# Reading a minibinder's interface with HybE

The target is HybE, a [NiFe]-hydrogenase assembly chaperone from Burkholderiales.

Target sequence: MKPLLEPRVQALVAYFERVQAERMQGIPLLNAALRVEAIGFEWSTTEGDDPVAEGVLITPWFMSLVRLPALALPHHGRVGRSFVRDFGSERFDFIGAHDPAIGYHETCALFSPMGEFATQALARETARQGLALTRPAPQGTPPPVPSRRAFFLGGRA

Starting binder sequence: ESLLERIRRNRYFFSGGGGGGSMSKSLLSELLDWMIDKIKDPEDKKLLRKLKKNKDVADAIKQLNKARDSYMNENYNEDDEDAWIWKDLFI

Structure prediction before any mutation:
Amino acid sequence: MKPLLEPRVQALVAYFERVQAERMQGIPLLNAALRVEAIGFEWSTTEGDDPVAEGVLITPWFMSLVRLPALALPHHGRVGRSFVRDFGSERFDFIGAHDPAIGYHETCALFSPMGEFATQALARETARQGLALTRPAPQGTPPPVPSRRAFFLGGRA
Amino acid sequence: ESLLERIRRNRYFFSGGGGGGSMSKSLLSELLDWMIDKIKDPEDKKLLRKLKKNKDVADAIKQLNKARDSYMNENYNEDDEDAWIWKDLFI
């Protein structure tokens, strides 16, 4: 699934970059310090089932959790409708959306507008924190024994 | 307010979510002017002009979100030139 993930996520990013570049001339709510960026997208279902990528999309005017199917699917009347969905280990209300360029996808807004973020790095850190709250720590890996602190004894300055 | 508390309260769409309350009166007025210029549907233009006259910013934002929800749930048409405004601007 990972080789298919990156082109799908790039299509999502490219779509919103086009919306910004082609349609948002003069709009006052764009945060000029920000750019469209996908954060931490990963597949949420087992291979062989209808796979959905989950991640955060940052744009100059919103930040949202996104559920992005692997294929550009038809919307089947779901646009604008609300659905309770799993996202990582959490459940949120998602809204259906569609465009022919990326197909059916679902969003849950975290921020709109984005005036709180002075820099891309701040927006990115917030997105990562939001994702971490939805994704449990891996289990089954024993805690490292005391030597874990030997991080880089002879590495770099 | 923590980010988790914002996410848990995010039952609102545009501007009603965890961080959406930051829109000032002047920013809303400029946004509405921009939307009035871009929107083709004359009934939507009429609503937006009415919202621009509303002195209560929070109420105007609430009505704008309601108009978006109504469009997306009841009147969505992918071939509509205005569809991108309602579906992509106020996610």

All structures and binding effects here are computed predictions, not measurements.

## The second helix and the loop before it

The first candidate puts histidine in place of Met23, which rests on target Pro113, and valine in place of Leu31, which touches target Ile27 and Leu29. This sequence is predicted to bind about as tightly as the start, which remains the working design.

His23 finds no steady partner, and the shorter Val31 reaches only target Leu29. New contacts from binder Tyr12 and Phe13 may offset these losses.

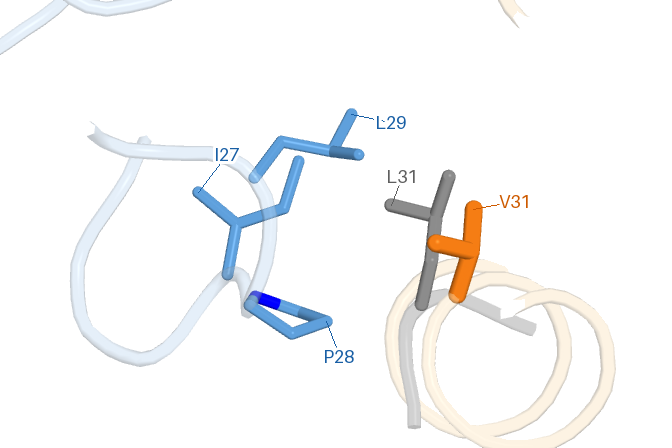
Valine (orange) in place of Leu31 (gray), beside target Ile27, Pro28 and Leu29 (blue). In every panel, a dashed line is a polar contact in that particular model; the text goes by what most predictions agree on, which may be fewer bonds.

## The binder's two ends

Next come tyrosine in place of Leu3, proline in place of Leu89 and lysine in place of Ile91. On the target, Leu3 touches Phe111 and Gln129, Leu89 meets Ile27, and Ile91 nestles against Phe16, Phe62 and Thr107. Predicted affinity falls far below the working design's.

The binder cannot be placed reliably, so contacts offer no explanation. Proline may disrupt the fifth helix, and lysine's charge may suit the aromatic patch poorly.

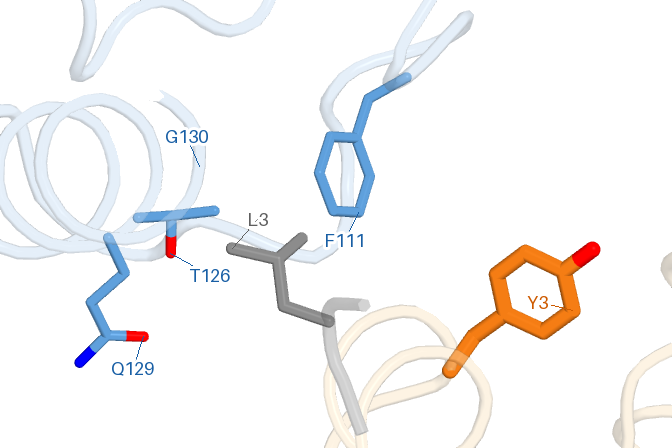
Tyrosine in place of Leu3, overlaid on the earlier pose near target Phe111 and Gln129.

Another candidate has phenylalanine in place of Leu3 and leucine in place of both Ile91 and Asn10, which hydrogen-bonds to the backbone of target Ala109. Against the working design, these changes lower predicted affinity.

Phe3 keeps only target Gln129. Leu10 trades the hydrogen bond for packing against target Phe111 and Leu133. Leu91 keeps target Phe62 and adds a backbone hydrogen bond to target Ser64. The gains apparently fail to repay the losses.

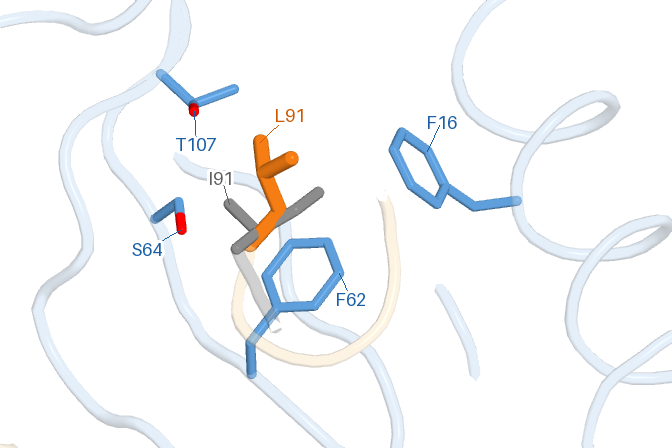
Leucine in place of Ile91, with target Phe16, Phe62, Ser64 and Thr107.

Now lysine goes in place of Leu3, aspartate in place of Asn73 and arginine in place of Lys87. Asn73 grazes target Gly80 and Arg81, while Lys87 hydrogen-bonds to target Tyr15 and forms a salt bridge with target Asp99. This sequence is expected to bind more loosely.

Neither Lys3 nor Asp73 makes steady contact. Arg87 keeps both partners but lies near target Arg23, so charge repulsion may compound the lost packing at position 3.

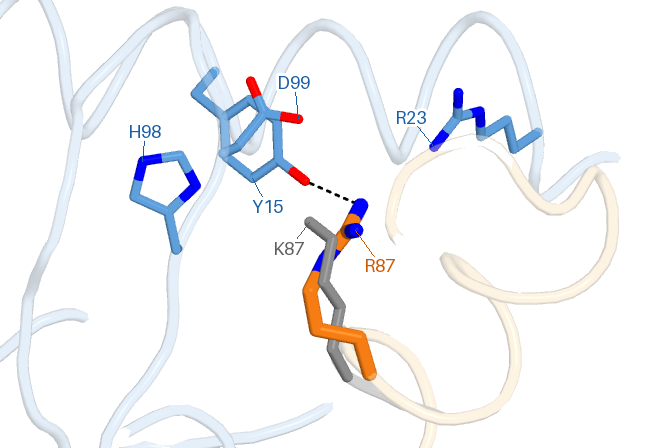
Arginine in place of Lys87, with target Tyr15, Arg23 and Asp99.

Three hydrophobic contacts change next, with methionine in place of Leu3, tryptophan in place of Leu89 and histidine in place of Ile91. Computed affinity is lower than the working design's.

Met3 shifts to target Leu133, His91 loses target Thr107, and Trp89 spreads over target Met24, Ile27, Leu29 and Trp61. Tryptophan's wider reach does not rescue the combination, though any of the three could be responsible.

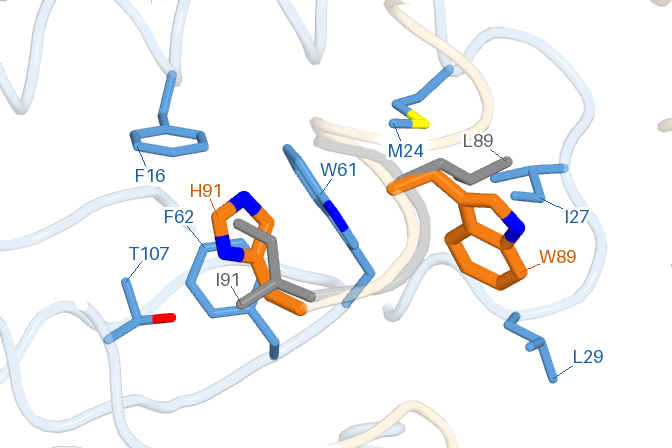
Histidine in place of Ile91 and tryptophan in place of Leu89, near target Phe16, Ile27, Trp61 and Phe62.

The next pair is phenylalanine in place of Met23, beside target Pro113, and methionine in place of Ile91, on the aromatic patch. Together they keep predicted affinity near baseline, and the working design stands.

Phe23 only brushes the proline. Met91 retains all of isoleucine's partners and adds a backbone hydrogen bond to target Ser64, suggesting that a flexible hydrophobic side chain fits here.

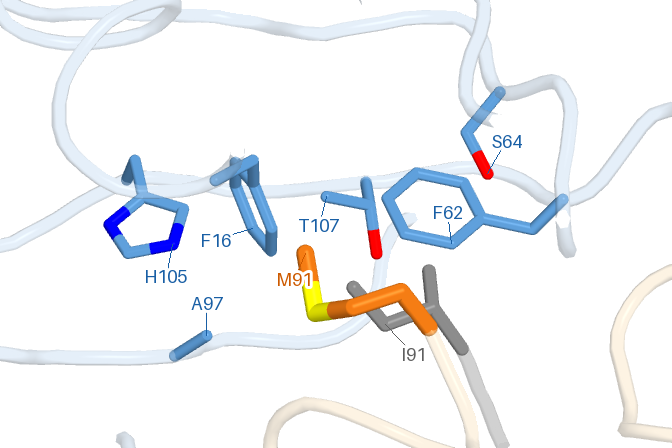
Methionine in place of Ile91, with target Phe16, Phe62, Ser64 and Thr107.

Glutamine in place of Glu78 comes with tyrosine in place of Leu89 and valine in place of Ile91. Glu78 hydrogen-bonds to target His98 and touches target Pro100, but sits near the like-charged target Asp99. This sequence is predicted to bind far more loosely.

Gln78 loses the hydrogen bond, Val91 loses target Phe16, and Tyr89 covers target Met24, Ile27 and Leu29. Any relief from repulsion seems outweighed, perhaps partly because binder Phe14, Trp34 and Asp88 also lose packing.

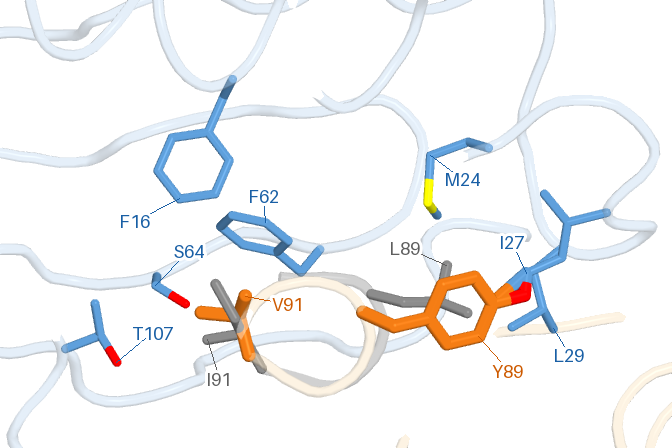
Valine in place of Ile91 and tyrosine in place of Leu89, near target Phe16, Met24, Ile27 and Phe62.

Another candidate carries lysine in place of Leu3, threonine in place of Asn10 and asparagine in place of Lys87, positions that contact target Phe111, Ala109 and Asp99 respectively. Modelled affinity drops sharply relative to the working design.

All three new side chains merely skim the target. Asparagine is shorter than lysine and uncharged, which probably explains why the links to target Tyr15 and Asp99 disappear.

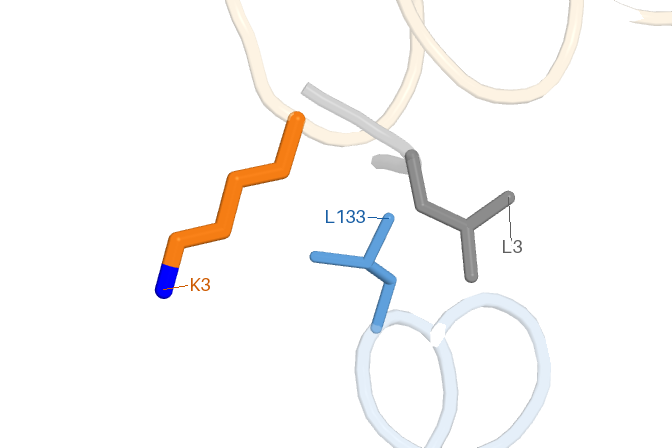
Lysine in place of Leu3 near target Leu133, with the old binder overlaid on the new pose.

## The first helix and the surface around target Ser112

Next are lysine in place of Arg6, glutamate in place of Phe14 and isoleucine in place of Lys87. Arg6 lies on target Phe111 and pairs with target Glu116, while Phe14 rests against target Ser112 and Pro113. The changes greatly lower predicted affinity.

No dependable bound structure emerges. Plausibly, it is costly to remove the charge that pairs with target Asp99 while putting an acid at a hydrophobic contact.

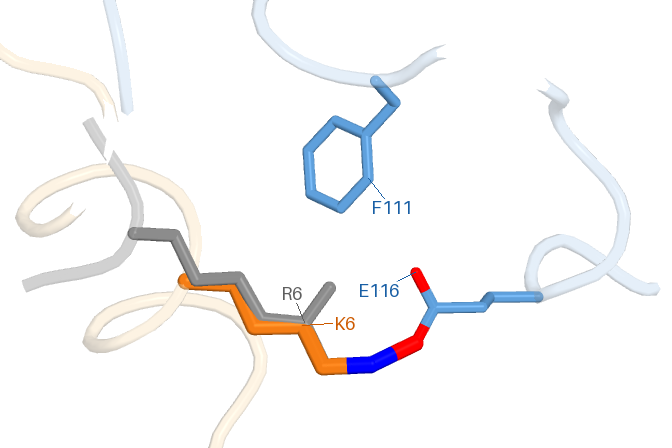
Lysine in place of Arg6, with target Phe111 and Glu116.

Tryptophan in place of Leu4 accompanies tyrosine in place of Trp34. Leu4 touches target Leu133. Trp34 covers target Met24, Gly26, Ile27 and Pro28 and hydrogen-bonds to the backbone of target Gln25. This sequence is expected to bind more loosely.

Trp4 adds target Phe92 and Thr134, but Tyr34 packs only against target Ile27, with its hydrogen bond going to the backbone of target Arg23. The smaller ring probably covers this target loop less well, although neither change is tested alone.

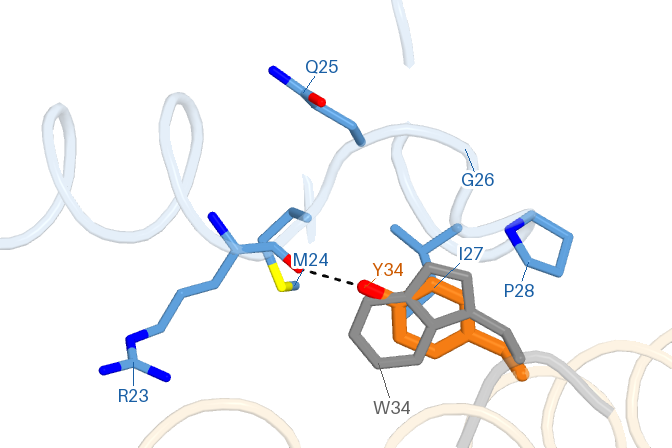
Tyrosine in place of Trp34, along target Arg23 through Pro28.

Now glycine goes in place of Ser15, which grazes target Ser112, and arginine in place of Asn73, near target Gly80 and Arg81. Predicted affinity increases, and this candidate becomes the working design.

Gly15 makes a backbone-to-backbone hydrogen bond with target Ser112, and binder Phe14 gains a backbone hydrogen bond to the same residue. Glycine may let the loop adopt angles that serine disfavors. Arg73 sits near the like-charged target Arg81, making the loop the likelier, though unproven, source of the gain.

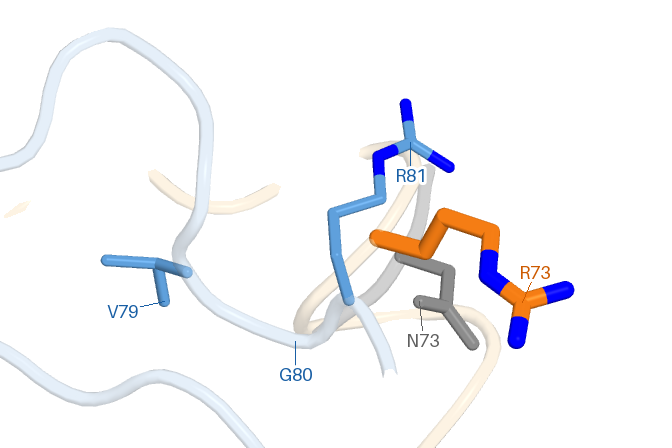
Arginine in place of Asn73, with target Val79, Gly80 and Arg81.

## The loop at position 14 and the binder's tail

On this background come glycine in place of Phe14, methionine in place of Arg68 and proline in place of Ile91. Phe14 now touches target Leu29 while bonding to target Ser112, Arg68 skims target Ile95, and Ile91 still occupies the aromatic patch. The changes take computed affinity far below the working design's.

The binder's placement is too uncertain to read contacts from. Removing the side chain at position 14 may leave an already glycine-rich loop too mobile.

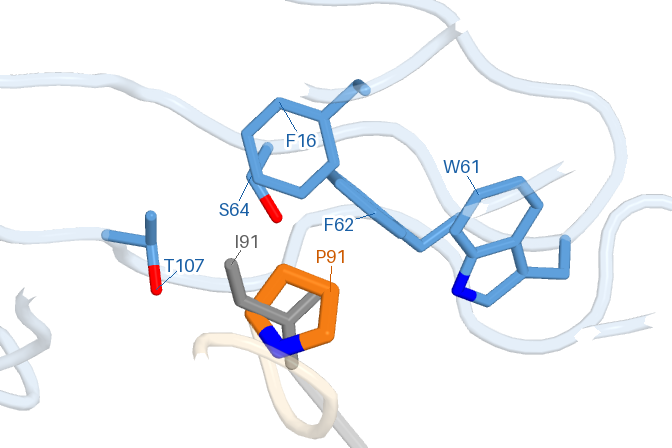
Proline in place of Ile91, with target Phe16, Phe62 and Thr107.

Another candidate has alanine in place of Phe13, which lies against target Ile95 and Ala109, and tyrosine in place of Leu89, on target Ile27. This sequence is predicted to bind more loosely.

Tyr89 adds target Met24, but Ala13 hardly reaches the surface, and binder Phe14 loses a hydrogen bond to target Ser112. The ring at position 13 may brace the loop, though tyrosine could share the blame.

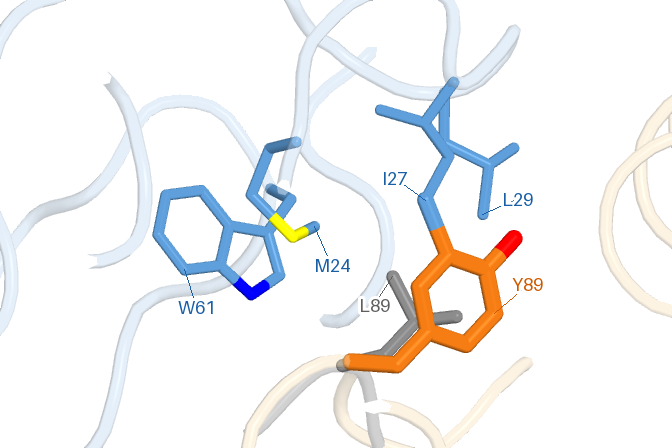
Tyrosine in place of Leu89, with target Met24, Ile27, Leu29 and Trp61.

Next come leucine in place of Phe14, glutamate in place of Lys66 and proline in place of Ile91. Phe14 and Ile91 contact the target as before, while Lys66 has no steady partner there. Modelled affinity rises, and all three changes enter the working design.

Leu14 preserves the contacts with target Leu29 and Ser112, Glu66 makes no steady contact, and Pro91 keeps only target Phe62. Binder Arg73 no longer crowds the charge of target Arg81, which may help, but the contacts otherwise leave the gain unexplained. Since proline is tolerated here, the earlier drop more likely reflects Gly14 or Met68.

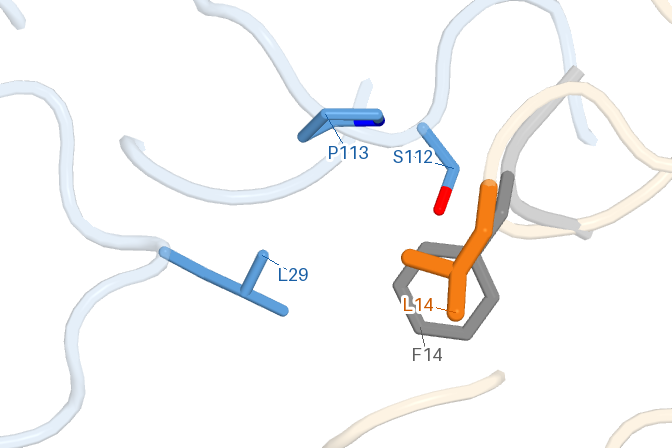
Leucine in place of Phe14, with target Leu29, Ser112 and Pro113.

Another candidate puts alanine in place of Glu30, which touches target Pro28, and arginine in place of Phe90, which has no steady target contact. Against the working design, the pair sharply lowers predicted affinity.

Ala30 keeps its contact and Arg90 reaches target Ile95, but binder Leu14 loses target Leu29 and its backbone-to-backbone bond with target Ser112. The replaced residues may support the loop indirectly through the binder's own fold.

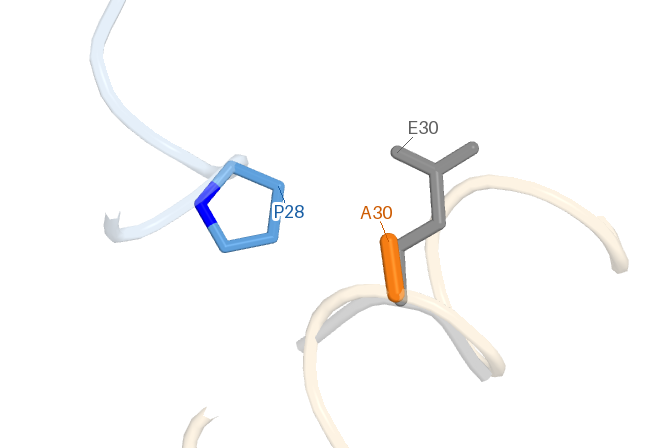
Alanine in place of Glu30, beside target Pro28.

## The whole interface

The best design, predicted to bind more tightly than the start, carries leucine in place of Phe14, glycine in place of Ser15, glutamate in place of Lys66, arginine in place of Asn73 and proline in place of Ile91.

Final binder sequence: ESLLERIRRNRYFLGGGGGGGSMSKSLLSELLDWMIDKIKDPEDKKLLRKLKKNKDVADAIKQLNEARDSYMRENYNEDDEDAWIWKDLFP

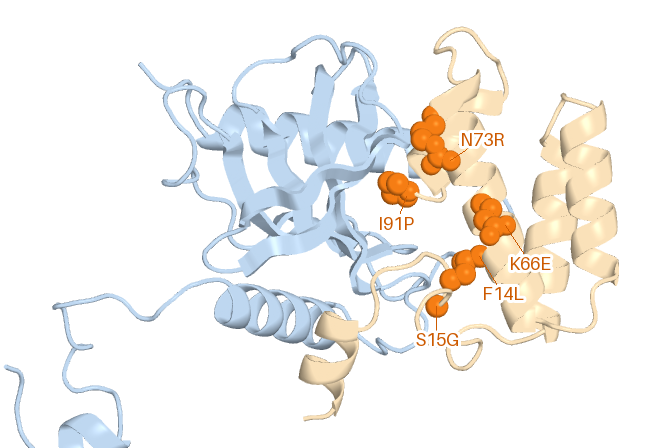
The final complex, with the target pale blue, the binder pale orange and changed side chains as orange spheres.

The predictions favor a binder loop whose backbone pairs with target Ser112, with sizeable hydrophobic residues at positions 13 and 14 and glycine at 15. They also favor covering target Ile27, Pro28 and Leu29 with binder Leu27, Leu31 and the broad ring of Trp34. In the fifth helix, Lys87 supplies a positive charge for target Asp99, and both it and Asp88 hydrogen-bond to target Tyr15. Leucine suits binder position 89, while position 91 accepts nonpolar isoleucine, methionine or proline against target Phe62.

Because the changes come in groups, the cautions are tentative. The predictions lean against stripping the side chains from binder positions 13 and 14, shrinking Trp34, or putting aromatics or proline at 89. They also disfavor replacing binder Leu3, Asn10 or Lys87, or changing Glu30 and Phe90 together.